# Fitting a nanobody to a bacterial DUF2795 protein

The target is a bacterial DUF2795 domain-containing protein. The site is a largely helical surface, rich in aspartate and glutamate, with leucine and glutamine among them. Nothing here has been tested in an assay: all structures and effects on binding are a model's predictions.

Target sequence: MAHHEEGKSGRGNPQNAPIAVEKYLKGVDYPATKDDLLEHAQDSGAPEDVLDIIEQMDDRDYESPVDVSKEVAKVHRSAA

Starting nanobody: EVQLVESGGGLVQAGGSLRLSCVASGIIRTLLVLAWYRQPPGNERDWVATIRYRRIDYADSVKGRFTVSRDNAKNTLYLQMNSLEPEDTATYYCWDKKHDIWGQGTLVTVSS

The predicted pose of the binder on its target:
């Protein structure tokens, strides 16, 4: 197994890879609250790491899948 | 057919503590959004605290005195109430947001 090492960013383990949150939000009726997204993802079988990401999103209404994707990217940047 | 049953209410002197329980039944998974509300005698139902998955928010009036926790294995939501005041006297309700279901309530009476 190849272990990827980089200088100051040598934390390249698989757990840091982007998580496909959007796959668990197919069929959401927008606008949707954060609570709507959480419950929909759980009903779609989302694992805890997906639910953790959604929980970290801002507590506001979301207007579209693009709106959610931007927020997911923001959450990933904050976790780095 | 989610059902919520609150318990743990009773008579306690000011400064005392109680722990309330809300047991959820009739589900196959953890309820993600649950809340505690309370209704003082002769008044409207007031929000106390909400748990959204792992995030917990409190009303300012109870912050620092009340603590919410959850045991997912038992489908139970807890409300630990410390430093109780007569103003905390109320019937306490558990609410499930997804199904809009309330429990029957448990009465807390705080005497001076």
């Amino acid at each position: 197994m190849a272990h990827h090492e980089e200088g100051k960013s040598g934390r390249g383990n698989p757990q840091n890879a982007p998580i496909a949150v959007e796959k668990y939000l197919k069929g959401v009726d927008y606008p949707a609250t954060k609570d709507d997204l959480l419950e929909h993802a759980q009903d779609s079988g989302a694992p805890e790491d997906v639910l953790d990401i959604i929980e970290q999103m801002d507590d506001r209404d979301y207007e579209s899948p693009v709106d959610v994707s931007k927020e997911v990217a923001k959450v990933h940047r904050s976790a780095a | 057919e989610v059902q919520l049953v609150e318990s743990g209410g009773g008579l306690v002197q000011a400064g005392g503590s109680l722990r309330l329980s809300c047991v959820a039944s009739g589900i196959i998974r953890t309820l993600l959004v649950l809340a505690w509300y309370r209704q003082p005698p002769g008044n409207e139902r007031d929000w106390v605290a909400t748990i959204r998955y792992r995030r917990i928010d409190y009303a300012d009036s109870v912050k620092g005195r009340f603590t919410v926790s959850r045991d997912n294995a038992k489908n139970t939501l807890y409300l630990q109430m410390n430093s109780l005041e007569p103003e905390d006297t109320a019937t306490y309700y558990c609410w499930d947001k997804k199904h809009d279901i309330w429990g029957q309530g448990t009465l807390v009476t705080v005497s001076s």

Numbering is sequential along each chain and follows no antibody scheme. Each candidate alters the binder's loops (CDR1, CDR2 or CDR3) and is compared with the baseline, the best design so far.

## Loops facing the helical surface

Problem: What do L32I in CDR1 and Y53G in CDR2 do together?

Solution: They are expected to hurt, so the starting design remains the baseline. Binder Leu32 rests against target Leu38, Glu39 and Gln42, while binder Tyr53 covers target Leu51, Asp52 and Glu55 and hydrogen-bonds to Asp52. The candidate cannot be placed reliably. Losing the ring is a plausible cause, but this pair does not separate the substitutions.

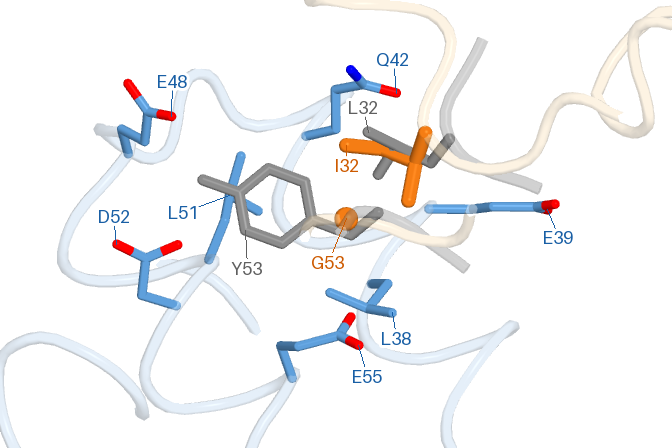
L32I and Y53G, with old side chains in gray, new ones in orange and target residues, including Leu38, Gln42 and Leu51, in blue. Here and below, any dashes link polar atoms that lie close in one sampled model; the description keeps to bonds found in a majority of the models.

Problem: How does exchanging basic residues, R54K in CDR2 and K97R in CDR3, fare?

Solution: The candidate is superior by the score and becomes the baseline. Binder Lys54 keeps the arginine's salt bridge to target Asp52 but not to Glu48. Binder Arg97 retains the lysine's packing and salt bridge with target Asp35, adding bridges to Asp36 and Glu39 and a hydrogen bond to Thr33. Its broad guanidinium group may suit these clustered acids, although neither substitution is tested alone.

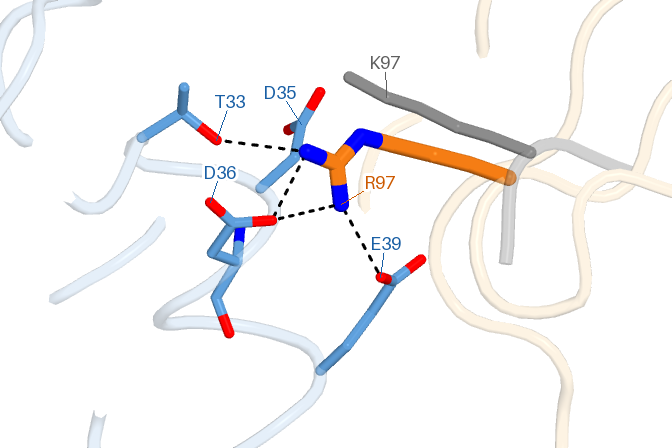
K97R beside target Thr33, Asp35, Asp36 and Glu39.

Problem: What follows from R52Q in CDR2?

Solution: It is expected to hurt badly and is dropped. Binder Arg52 lies against target Asp35 and forms a salt bridge with it; with glutamine, no dependable pose emerges. Glutamine can hydrogen-bond but is shorter and neutral, suggesting that charge or reach matters here.

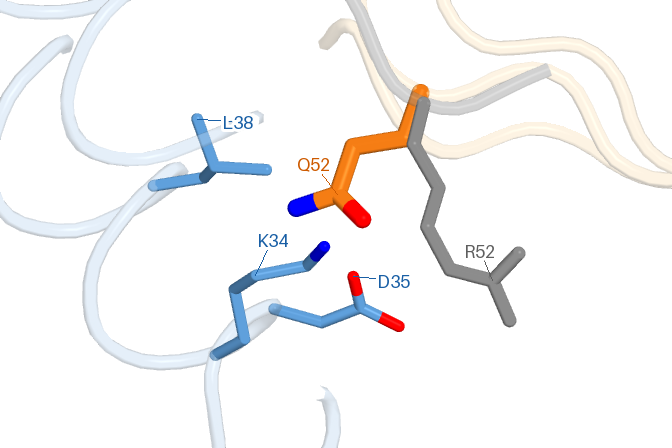
R52Q, laid onto the earlier pose, near target Lys34, Asp35 and Leu38.

## CDR1 and CDR2 across the site

Problem: What is the effect of R29K and T30Q in CDR1?

Solution: The candidate is about level by the score, and the baseline stays. Binder Arg29 had leaned on target Asp43 and hydrogen-bonded to the backbone of Gln42 and Asp43, while binder Thr30 had a backbone hydrogen bond with Gln42. Both replacements merely graze Gln42. Elsewhere, binder Leu32 reaches target Leu51, and binder Asp57 nears the like-charged target Asp59. Gains and losses may cancel.

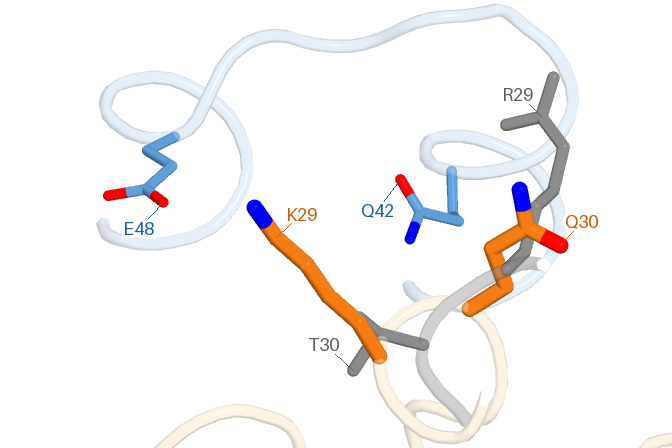
R29K and T30Q near target Gln42 and Glu48, with the old binder laid onto the new pose.

Problem: And I28T with R29G, in the same loop?

Solution: These are expected to make little difference and are not kept. Binder position 28 has no lasting target contact with either side chain, and Gly29 gives up the arginine's hold on target Gln42 and Asp43. That hold appears dispensable in this baseline.

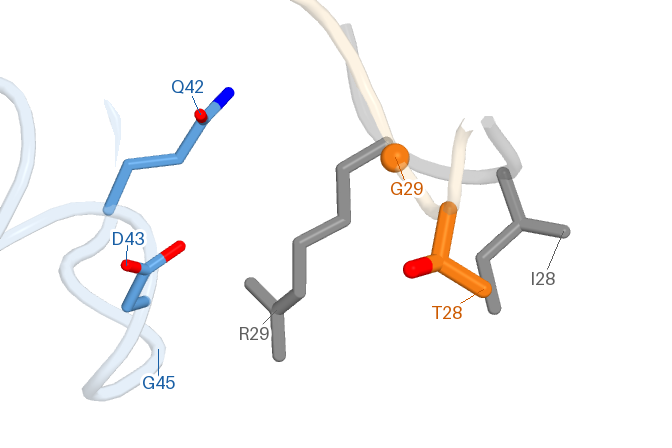
R29G and I28T with target Gln42, Asp43 and Gly45.

Problem: How does CDR2 respond to K54T and R55H?

Solution: The result is inferior by the score and is set aside. Binder Lys54 had paired with target Asp52, and binder Arg55 had rested on target Glu55, close to the positive Lys34. The new placement is uncertain. Removing positive charge from a loop facing acids probably costs more than any relief from repulsion.

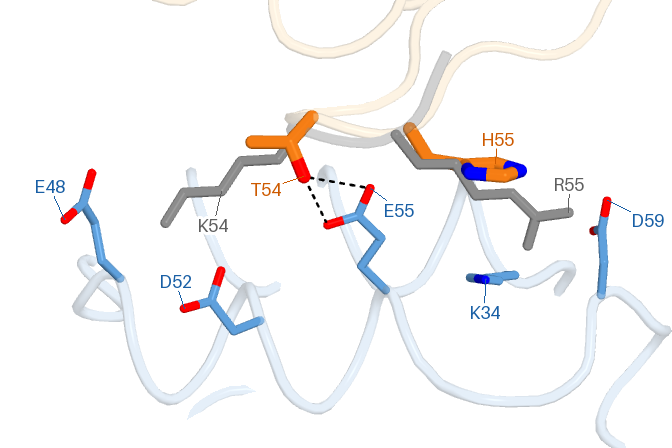
R55H and K54T with target Lys34, Glu48, Asp52, Glu55 and Asp59.

Problem: What about R52D and Y53H, also in CDR2?

Solution: They are expected to hurt greatly, so the baseline stands. No trustworthy pose replaces the one in which binder Arg52 meets target Asp35 and binder Tyr53 covers target Leu51. An aspartate could repel Asp35, consistent with R52Q, and histidine offers less packing surface than tyrosine.

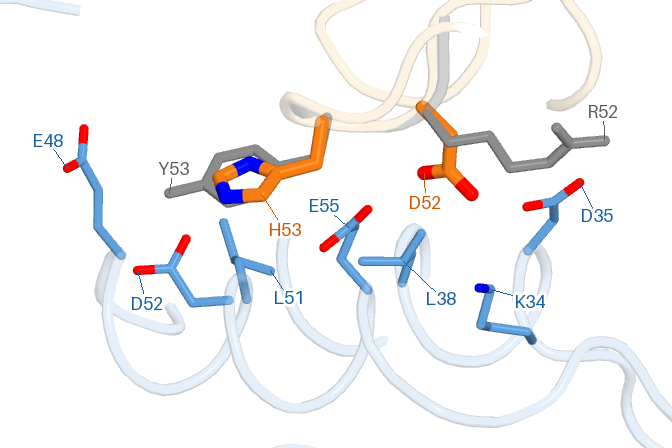
Y53H and R52D, laid onto the earlier pose, near target Asp35, Leu51 and Asp52.

## CDR1 around target Gln42

Problem: What does L32I do on its own?

Solution: It is expected to help and joins the baseline. Binder Leu32 had touched target Leu38 and Gln42; isoleucine adds Glu39 and Leu51. Binder Arg97 also settles against target Glu39, although hydrogen bonds from binder Thr30 to target Gln42 and binder Tyr53 to target Asp52 disappear. The differently branched side chain may fit better here, which points to Y53G as the likely liability in the first candidate.

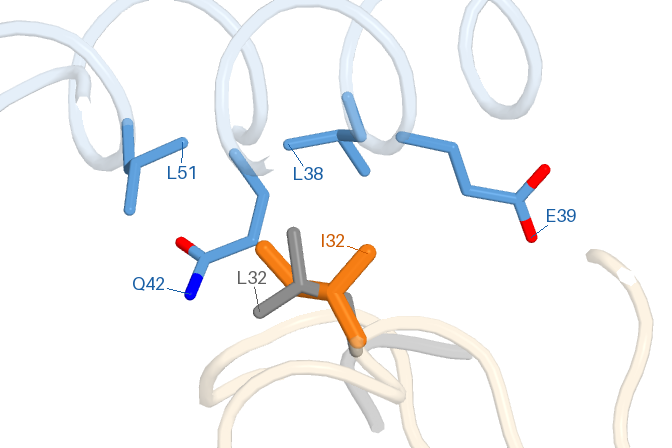
L32I among target Leu38, Glu39, Gln42 and Leu51.

Problem: How do the smaller side chains of T30S and I32T perform?

Solution: By the score they are far inferior, and neither is retained. Binder Thr30 had only brushed target Gln42, whereas Ile32 had reached target Leu38 and Leu51. The candidate has no reliable pose, but a small polar residue in that nonpolar contact is the likelier cause.

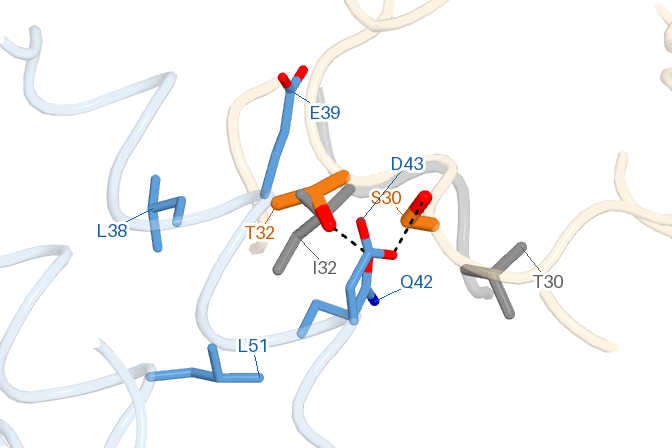
I32T and T30S with target Leu38, Glu39, Gln42, Asp43 and Leu51.

Problem: What happens when I28T is paired with R29K?

Solution: This candidate is superior by the score, and both substitutions carry forward. Binder Thr28 makes no steady contact. Binder Arg29 had by now only skimmed target Gln42, whereas Lys29 lies against target Asp43 and hydrogen-bonds to its backbone. Binder Thr30 regains its bond with Gln42, binder Arg55 bridges to target Asp59, and binder Lys98 leans on Asp43. The benefit may come from this wider adjustment.

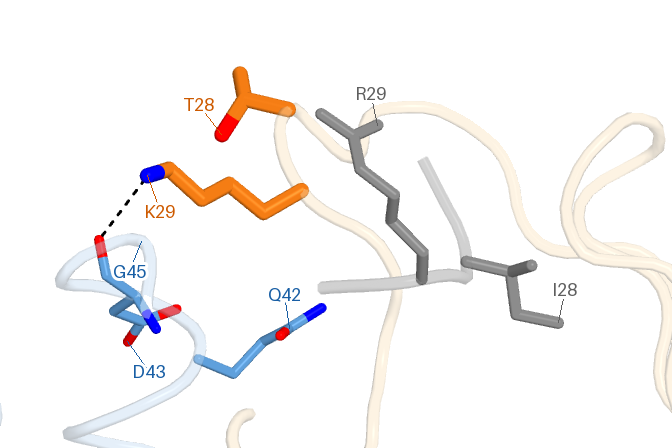
R29K and I28T near target Gln42, Asp43 and Gly45, with the old binder laid onto the new pose.

## Target Leu38, Leu51 and the surrounding acids

Problem: What comes of I32R in CDR1 with Y53F in CDR2?

Solution: The pair is expected to hurt severely and is discarded. Binder Ile32 and Tyr53 had both touched target Leu51, and the model cannot place the candidate with confidence. Arginine may push charge against the target's leucines, while phenylalanine lacks tyrosine's hydroxyl; either could contribute.

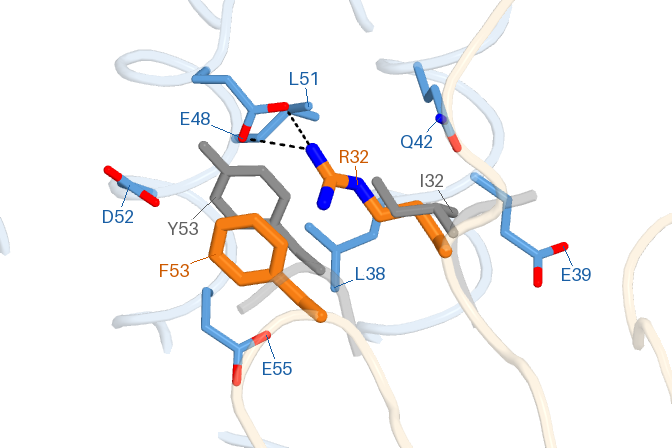
Y53F and I32R near target Leu38, Gln42, Leu51 and Asp52.

Problem: How do the rings introduced by I32H and K54Y fare?

Solution: They are far inferior by the score, leaving the baseline unchanged. Binder Ile32 had sat against the target's leucines, and binder Lys54 had bridged target Glu48 and Asp52. No convincing pose remains, perhaps because histidine is more polar than isoleucine and tyrosine cannot supply lysine's charge.

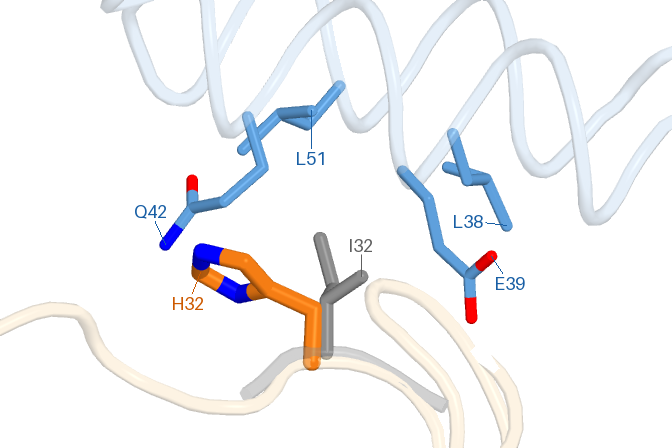
I32H, laid onto the earlier pose, among target Leu38, Glu39, Gln42 and Leu51.

Problem: What does combining I32Y and Y53H do?

Solution: It is expected to hurt and is not adopted. Binder Tyr32 keeps only target Gln42, losing Leu38, Glu39 and Leu51, and binder Thr30 loses its backbone bond. Binder His53 extends its packing to target Leu38 and Glu48 and hydrogen-bonds with Asp52 and Glu55. These additions apparently fail to offset the CDR1 losses.

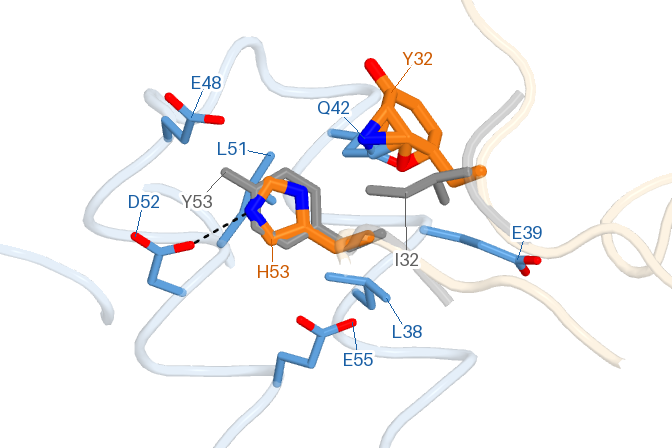
Y53H and I32Y near target Leu38, Gln42, Glu48, Asp52 and Glu55.

Problem: What results from I32L and V33F in CDR1?

Solution: The candidate is superior by the score and becomes the baseline. Binder Leu32 keeps target Leu38 and Gln42 but releases Glu39 and Leu51. Binder Phe33 adds target Leu38 to valine's contacts with Asp35 and Glu39, and binder Tyr53 reaches Leu38 too. Binder Arg97 loses its packing and its hydrogen bond to target Thr33. Fuller coverage of Leu38 may outweigh that, though the credit belongs to the pair.

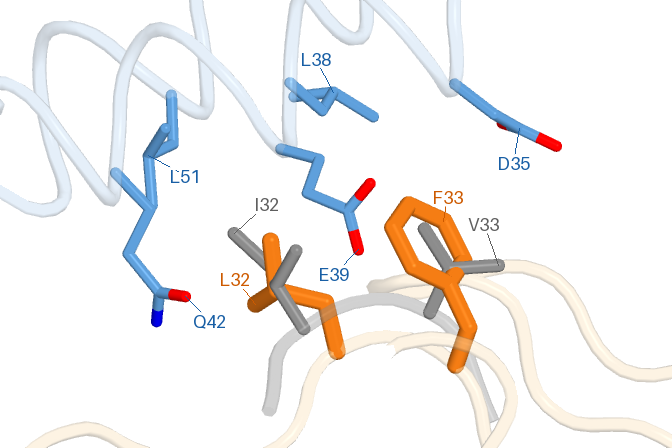
I32L and V33F with target Asp35, Leu38, Glu39, Gln42 and Leu51.

Problem: What does adding a positive charge through Y53K do?

Solution: It is expected to hurt substantially, so tyrosine stays. Binder Lys53 forms salt bridges with target Glu48 and Asp52 but loses the ring's packing against Leu38 and Asp52. Meanwhile, binder Lys54 loses its bridge to target Glu48, binder Arg55 loses those to target Asp35 and Glu55, and binder Arg52 approaches the positive target Lys34. The new charge seems to displace existing pairings while sacrificing aromatic surface.

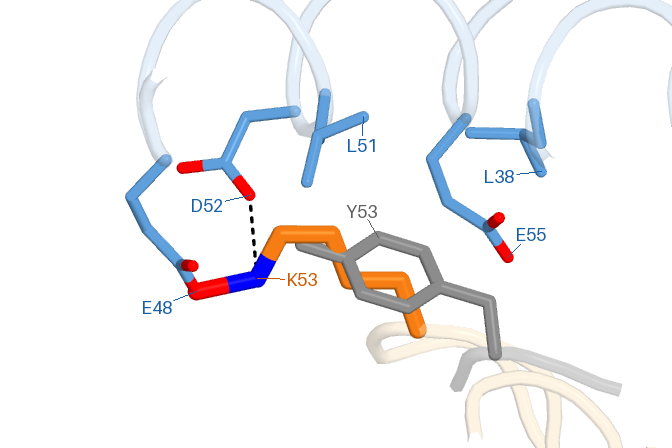
Y53K among target Leu38, Glu48, Leu51, Asp52 and Glu55.

Problem: How does L32T fare with Y53W?

Solution: This pair is far inferior by the score and is rejected. Binder Leu32 and Tyr53 had shared target Leu38; their replacements yield no dependable pose. Threonine may be too small and polar, or tryptophan too bulky, but the contacts cannot tell us which.

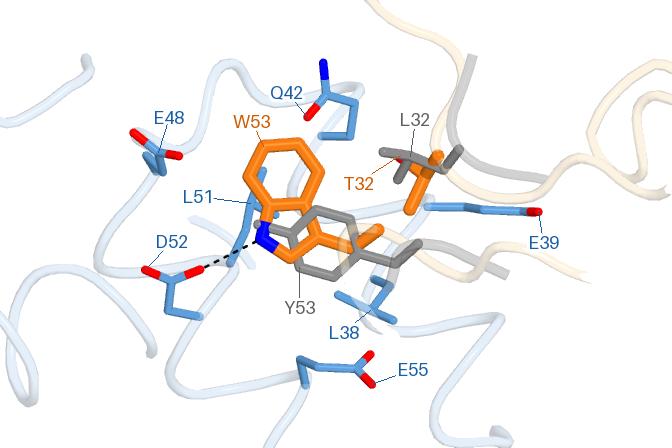
Y53W and L32T near target Leu38, Gln42, Leu51 and Asp52.

Problem: What do F33V in CDR1 and K54H in CDR2 do?

Solution: They are expected to hurt considerably, and the baseline holds. Binder Val33 no longer reaches target Leu38, and binder His54 trades salt bridges with target Glu48 and Asp52 for a backbone hydrogen bond with Glu55. Binder Tyr53 also loses Leu38 and its hydrogen bond to Asp52. Contacts recovered by binder Arg97 seem insufficient to replace the lost packing and charge.

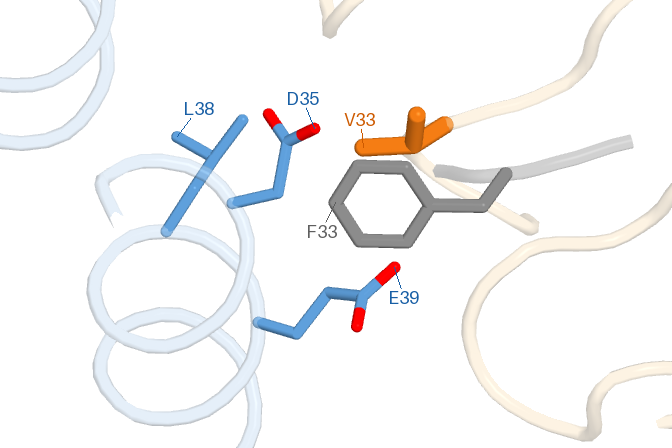
F33V beside target Asp35, Leu38 and Glu39.

## The whole interface

The best design carries I28T, R29K, V33F, R54K and K97R. It is far superior to the start by the score, and its interface is predicted with moderate confidence.

Final nanobody: EVQLVESGGGLVQAGGSLRLSCVASGITKTLLFLAWYRQPPGNERDWVATIRYKRIDYADSVKGRFTVSRDNAKNTLYLQMNSLEPEDTATYYCWDRKHDIWGQGTLVTVSS

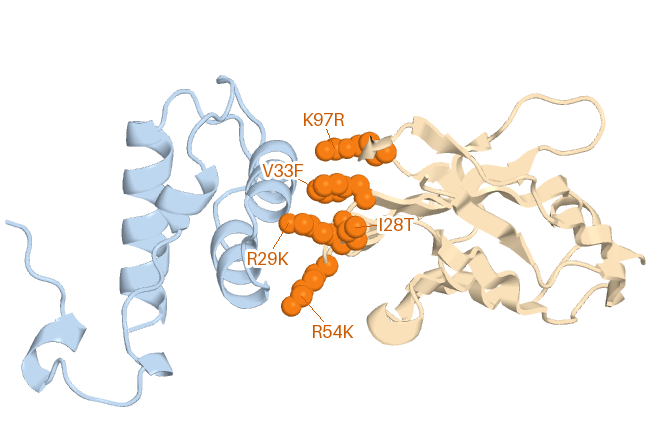
The final complex, with the target pale blue, the binder pale orange and side chains that differ from the start as orange spheres.

The predictions favor a nonpolar center surrounded by positive charge. At the center, the binder does best with leucine or isoleucine at 32 and tyrosine at 53, and the best combination sets Leu32, Phe33 and Tyr53 against target Leu38. Around them, binder Arg52 pairs with target Asp35, binder Lys54 with target Glu48 and Asp52, and binder Arg55 with target Asp35, Glu55 and Asp59. In CDR3, Arg97 meets target Asp35 and Glu39, and Lys98 meets target Asp43. Binder positions 28 to 30 appear more tolerant.

The predictions argue against removing the positive charge at binder 52 or replacing Tyr53, even with a lysine that makes salt bridges. They also disfavor polar or aromatic residues at 32 and uncharged ones at 54, although that evidence comes only from paired substitutions.